# Substitutions in a minibinder for an Enterococcus faecalis response regulator

The target is a LytR/AlgR family response regulator transcription factor from Enterococcus faecalis.

Target sequence: MIVFKDNLIHNIYRMKKKEVLLLKVAICDDNPTLTEKINTMLFNYNPNIFETYTYYNPLKLVNQLDQENFDFFILDIEMSEMSGIDLAKKIRERDILSPIVFLTSYKEYMEEVFQVQTFDYLLKPPTEDRLHQVLEKLKQQLEKKEITLYFLVTKLLIKYQPKISFISKKIKDKY

Starting binder: SFEEIQARFVEQVRMALDNYESQIVLIQMKLQETGDKEEAQREKAEAEEEFLRALERIAERFLARLEEEVDAQ

Computed backbone of the complex, before any changes:
């Protein structure tokens, strides 16, 4: 019984570390020089935790939303085929929770940005310090969610411990 | 294996938590639009009840799979 409980708690910690290691990031901006700089800044923040997916056309990202589960998005607002605001609305049709960070040349988009459940924004050209501040906020939010999950799993294990103990006794009786 | 059973259990709890959080966000957005605090409170209670029922189903599946694995060994 204690061995099962301790092993499960340990495995939850191991799973938490694994999930933090590979965060899928969708970047949508039609400027390849800017997307390359963002990729470099993500790498400089931590070389081991991001898997980046770059889209120069917002319609191509929309087509991937049913095939990929992205952990967060970095979206340019002003794009010719679909605005980043409209792209964010498409994302929110499928996923109300995943963080969206906008890239904008102007602060006047602030009202529209917050209407689509925005996590943060970056003024162009983004600075490494500002992007790393955004990534720290995102990391803290993800860690808080994992702590909540850990607590919830622990409460479930405590609630069902009599049944778990009974099943564990079957192992000891067989050996 | 027990590792696979544990991983599936945690993943199912994560999915239930994500669903619950999504419902709360949508309820808060509706509250901002309508100002109807009583409706929002009722919807939050319903979301919590649904969440707790989902956790019970997840726990039952976990126990069933755990017992199955013990019997197979």

Every structure and binding outcome here is predicted rather than measured.

## F9Y+L66Y

The predicted effect of F9Y+L66Y on binding is strongly negative. In the starting design, F9 on the binder's first helix rests against target L8 and L156, and L66 on the second meets target I167. The variant has no reliable pose. These greasy sites may not accommodate a tyrosine hydroxyl or extra bulk, though either substitution could be responsible. The starting design remains the incumbent.

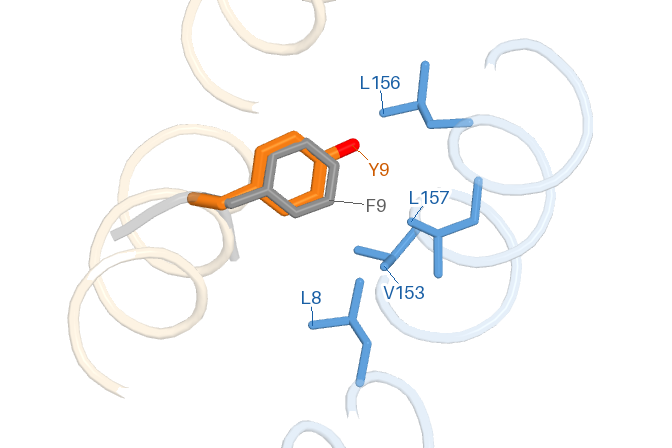
F9Y, overlaid on the earlier design's pose near target L8, V153, L156 and L157, with the old side chain gray, the new one orange and target residues blue. Only one of the repeated predictions is pictured each time, with dashes for its possible hydrogen bonds; the text follows the consensus of the predictions, so the two can differ.

## E49R+E56D

Introducing E49R+E56D increases predicted affinity. Position 49 has no steady target contact before or after. The shorter D56 keeps the salt bridge to target K159 and adds a hydrogen bond to target Y160, which binder E60 now also touches. A better placed carboxylate is a plausible explanation, but R49 may contribute. Both substitutions carry forward.

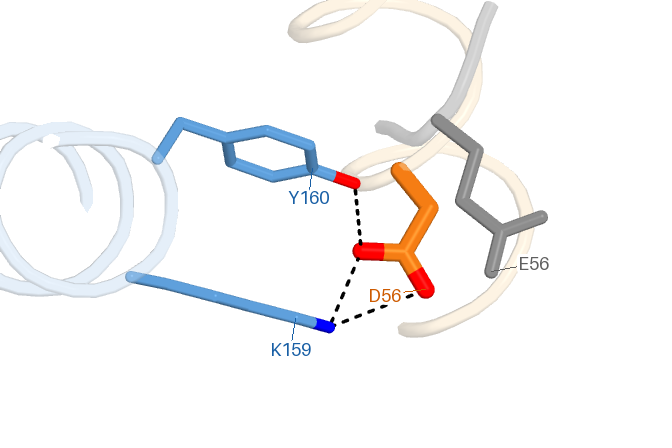
E56D with target K159 and Y160.

## A7V+S22A

Against the target, A7V+S22A is expected to outperform the incumbent. A7 only grazes target M15, whereas V7 makes firm contact. S22 skims target I96 and L97, whereas A22 settles against L97. Both first-helix changes offer nonpolar surface to nonpolar partners, and both are kept.

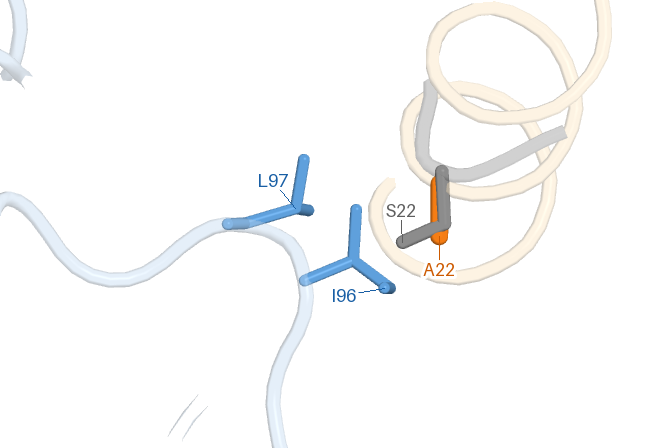
S22A with target I96 and L97.

## E60Y+Q73F

The computed effect of E60Y+Q73F is neutral. Y60 still touches target Y160 but gives up the glutamate's salt bridge to target K163. At the binder's tip, F73 reaches target Y175, where Q73 only brushed K174. A gain and a loss may cancel, and the incumbent stays.

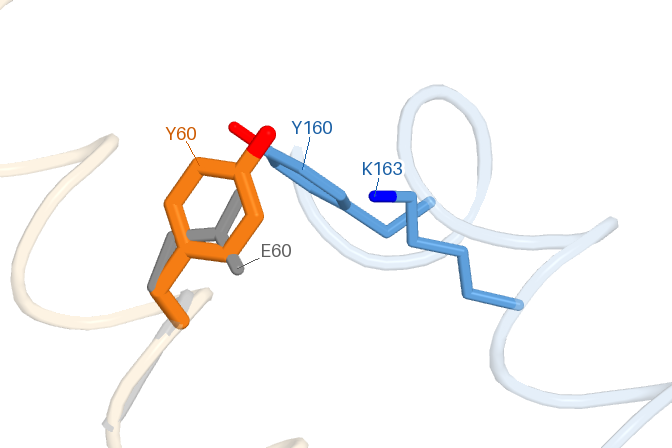
E60Y with target Y160 and K163.

## L26V+F51V

Introducing L26V+F51V sharply lowers predicted affinity. Binder L26 normally meets target I96, and binder F51 meets target L152. With both shortened, no dependable pose emerges. Valine may leave gaps at these sites, and it also favors helices less. The pair is dropped.

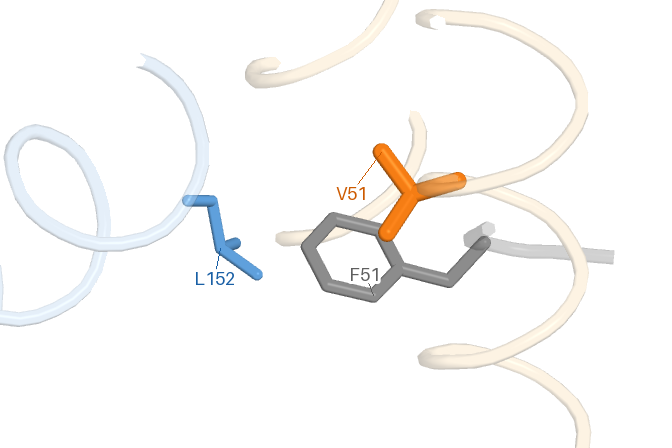
F51V with target L152.

## V7E+L63F

V7E+L63F is predicted to perform on a par with the incumbent. E7 still lies against target M15, and F63 touches the same target residues as leucine: Y160, K163, I164 and I167. Contacts shift nearby, with binder E67 leaving target I167, but neither substitution is retained.

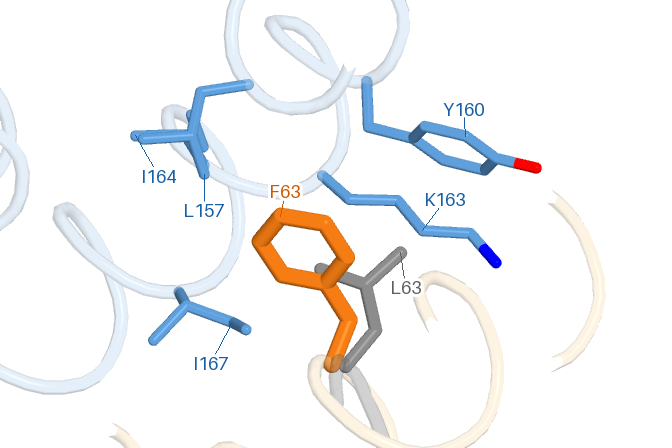
L63F with target L157, Y160, K163, I164 and I167.

## L17Y+V70R

The modelled effect of L17Y+V70R is neutral. Y17 keeps leucine's contacts with target K145, T148 and L152 and adds L149. R70 preserves contact with target K170 and I171, plus a backbone hydrogen bond to K174 that needs no particular side chain. Binder E60 leaves target Y160, however, and binder E67 loses its salt bridge to K170, perhaps offsetting any gain. The incumbent holds.

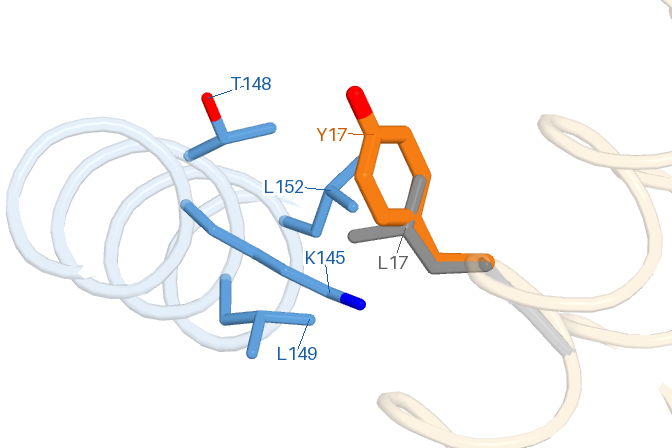
L17Y with target K145, T148, L149 and L152.

## A22E+V25L

Introducing A22E+V25L greatly reduces predicted affinity. Binder position 22 moves from target L97 to I96, while L25 keeps target I96 but loses Q117. A charge beside these hydrophobic loop residues is probably costly, and the larger leucine may fit poorly too. Both are discarded.

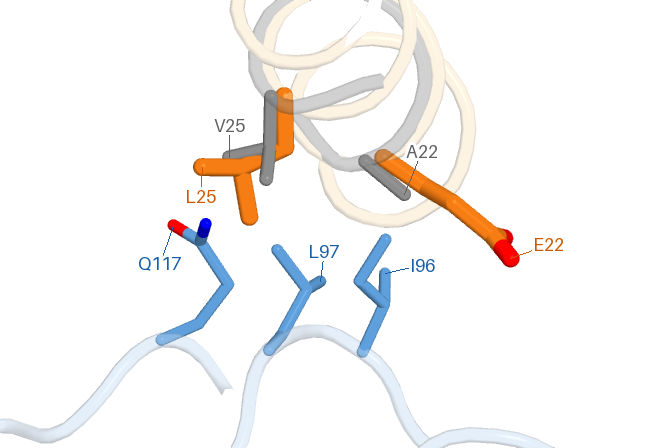
V25L and A22E with target I96, L97 and Q117.

## L63V

L63V is expected to bind about as well as the incumbent. Valine keeps target Y160 and K163 but no longer reaches I164 or I167, while binder A59 picks up target L156. The site apparently tolerates a smaller hydrophobe, though leucine stays.

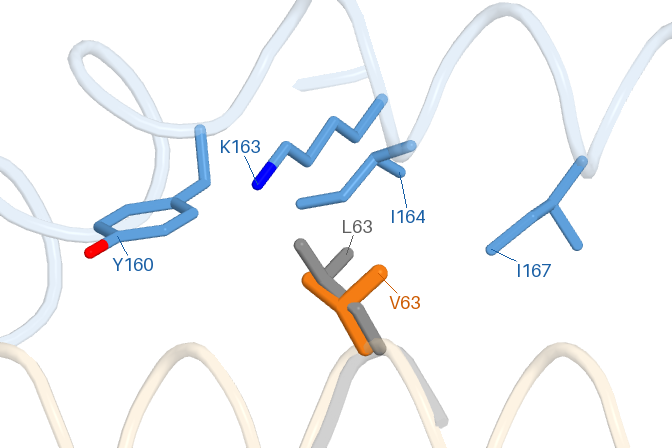
L63V with target Y160, K163, I164 and I167.

## D56E+L63F

The predicted effect of D56E+L63F is negative. E56 retains the salt bridge to target K159 but loses the hydrogen bond to Y160, and binder E60 also leaves that ring. F63 keeps leucine's partners, while binder R14 ends up near the like-charged target K16. Since L63F was tolerated alongside V7E, suspicion falls on D56E, although it is never tested alone. The pair is rejected.

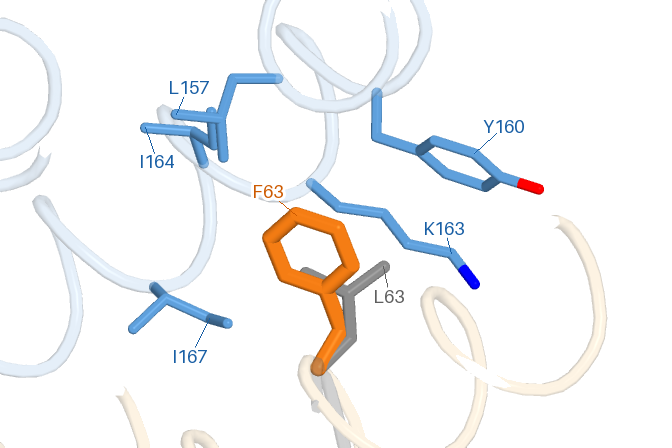
L63F with target L157, Y160, K163, I164 and I167.

## E60R+E67F

Introducing E60R+E67F causes a large drop in predicted affinity. The binder's salt bridges to target K163 and K170 both disappear. R60 scarcely reaches target Y160, and although F67 contacts target F166 and I167, binder L63 loses I164 and I167. Trading two acids for a base and an aromatic probably suits this lysine-rich helix poorly. The incumbent stands.

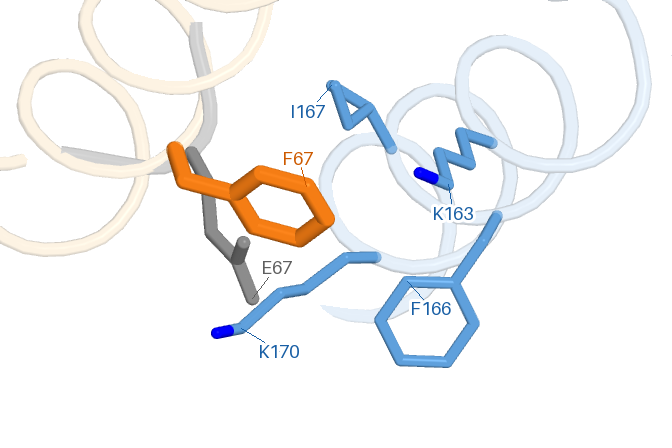
E67F with target K163, F166, I167 and K170.

## L63N

L63N is predicted to perform worse than the incumbent. Asparagine keeps only target K163, losing Y160, I164 and I167, and binder E67 loses its salt bridge to target K170. Because the similarly small valine is tolerated, polarity seems a likelier problem than size. L63 remains.

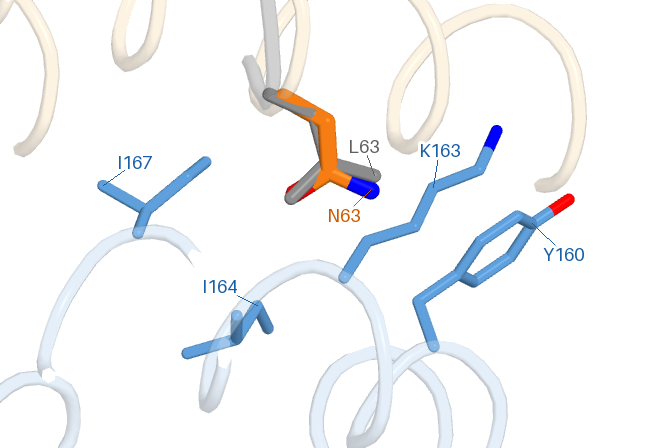
L63N with target Y160, K163, I164 and I167.

## L17Q

The computed effect of L17Q is neutral. Glutamine holds on to target L152 but lets go of K145 and T148, while binder V10 gains target Y150. Together with the tyrosine variant, this suggests that position 17 is permissive. Leucine is kept.

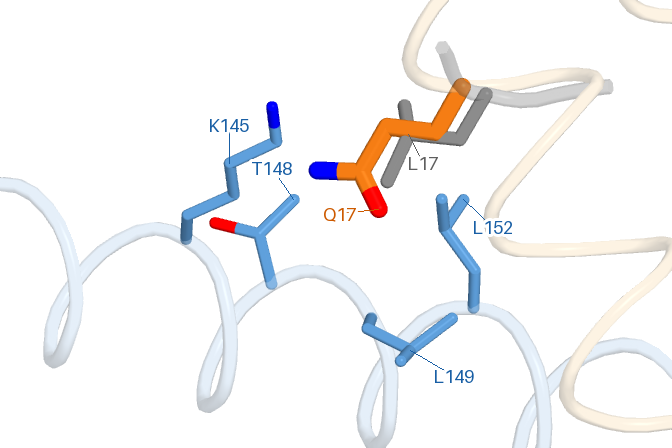
L17Q with target K145, T148, L149 and L152.

## L55W+L63V

Introducing L55W+L63V severely weakens predicted binding, and no trustworthy pose results. L63V alone is neutral, which points to L55W or its combination with valine. Binder L55 sits against target L156, where tryptophan may be too bulky. Neither substitution is adopted.

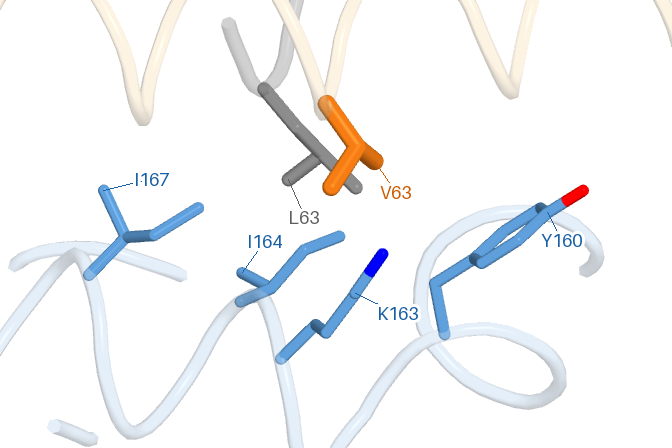
L63V with target Y160, K163, I164 and I167.

## E21L

Against the target, E21L is expected to do better than the incumbent. Leucine gives up a salt bridge to target K145 but keeps contact with target L97. Elsewhere, binder F9 gains target V153, and binder L17 trades target K145 for L149. A nonpolar neighbor for L97 seems worth more than the charge pair, and E21L carries forward.

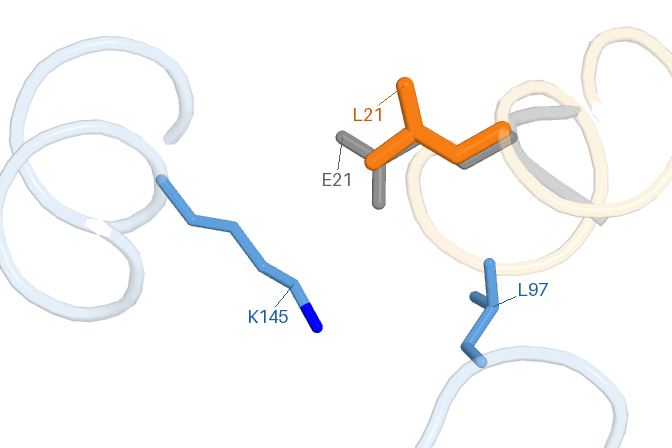
E21L with target L97 and K145.

## Q32E

The modelled effect of Q32E is neutral. Neither glutamine nor glutamate at this first-helix position makes a lasting target contact, so the added charge probably has little to act on. The incumbent is unchanged.

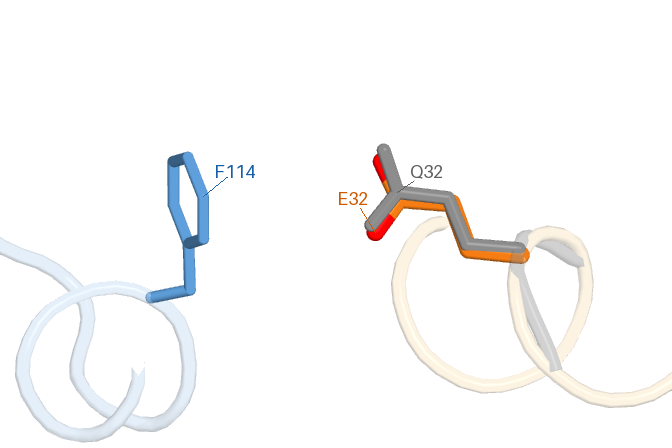
Q32E with target F114.

## R14Y+V70H

Introducing R14Y+V70H greatly decreases predicted affinity. Y14 keeps target L149 and hydrogen-bonds to K145, but forfeits arginine's salt bridge to target E146. H70 touches target I171 and K174 but loses K170 and the backbone hydrogen bond to K174. Binder F9, L17 and E60 also shed contacts. Either lost polar link could matter, and both substitutions are dropped.

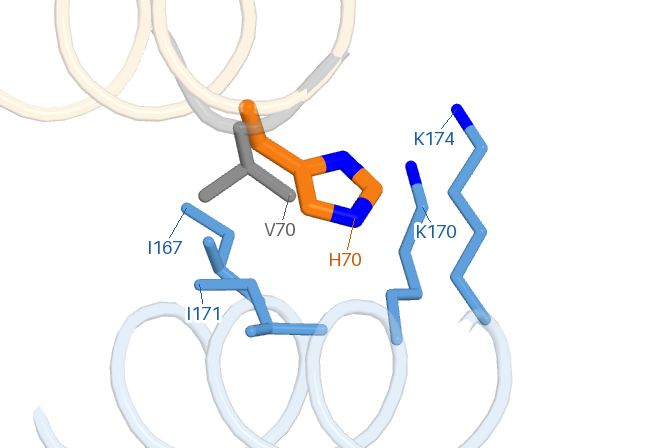
V70H with target I167, K170, I171 and K174.

## The resulting design

The best design combines A7V+E21L+S22A+E49R+E56D. It is predicted to bind far better than the starting binder, with a confidently modelled interface.

Final binder: SFEEIQVRFVEQVRMALDNYLAQIVLIQMKLQETGDKEEAQREKAEAEREFLRALDRIAERFLARLEEEVDAQ

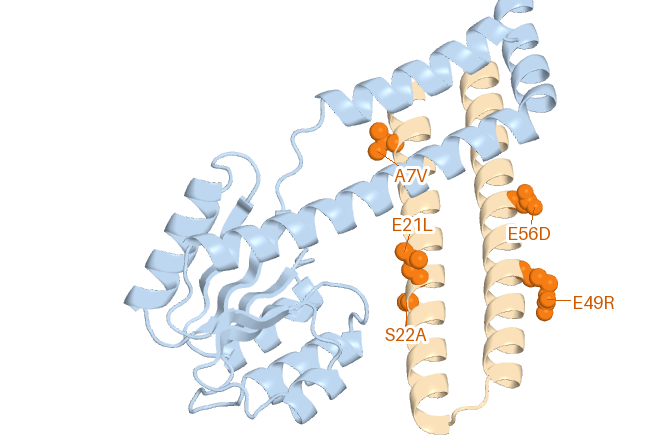
The whole final complex, with the target pale blue, the binder pale orange and side chains that differ from the start as orange spheres.

## What this target wants

The predictions favor a hydrophobic face, with binder F9, V13, F51 and L55 covering the target helix from L149 to L157, and L63 and L66 continuing toward I167. Position 63 accepts valine and apparently phenylalanine, but fares worse with asparagine. Beside target I96 and L97, they favor nonpolar residues: leucine at binder position 21 and, on evidence from paired substitutions, alanine at 22 with V25 and L26 retained.

Around that core, the favored design matches charges. Binder D56, E60 and E67 meet target K159, K163 and K170, with aspartate at 56 also bonding to Y160. Binder R14 and D18 pair with target E146 and K145. Positions 17 and 32 look more forgiving.

The predictions argue against tryptophan at binder position 55. They also disfavor several pairs whose members are not tested separately: tyrosines at 9 and 66, valines at 26 and 51, glutamate at 22 with leucine at 25, arginine at 60 with phenylalanine at 67, and tyrosine at 14 with histidine at 70.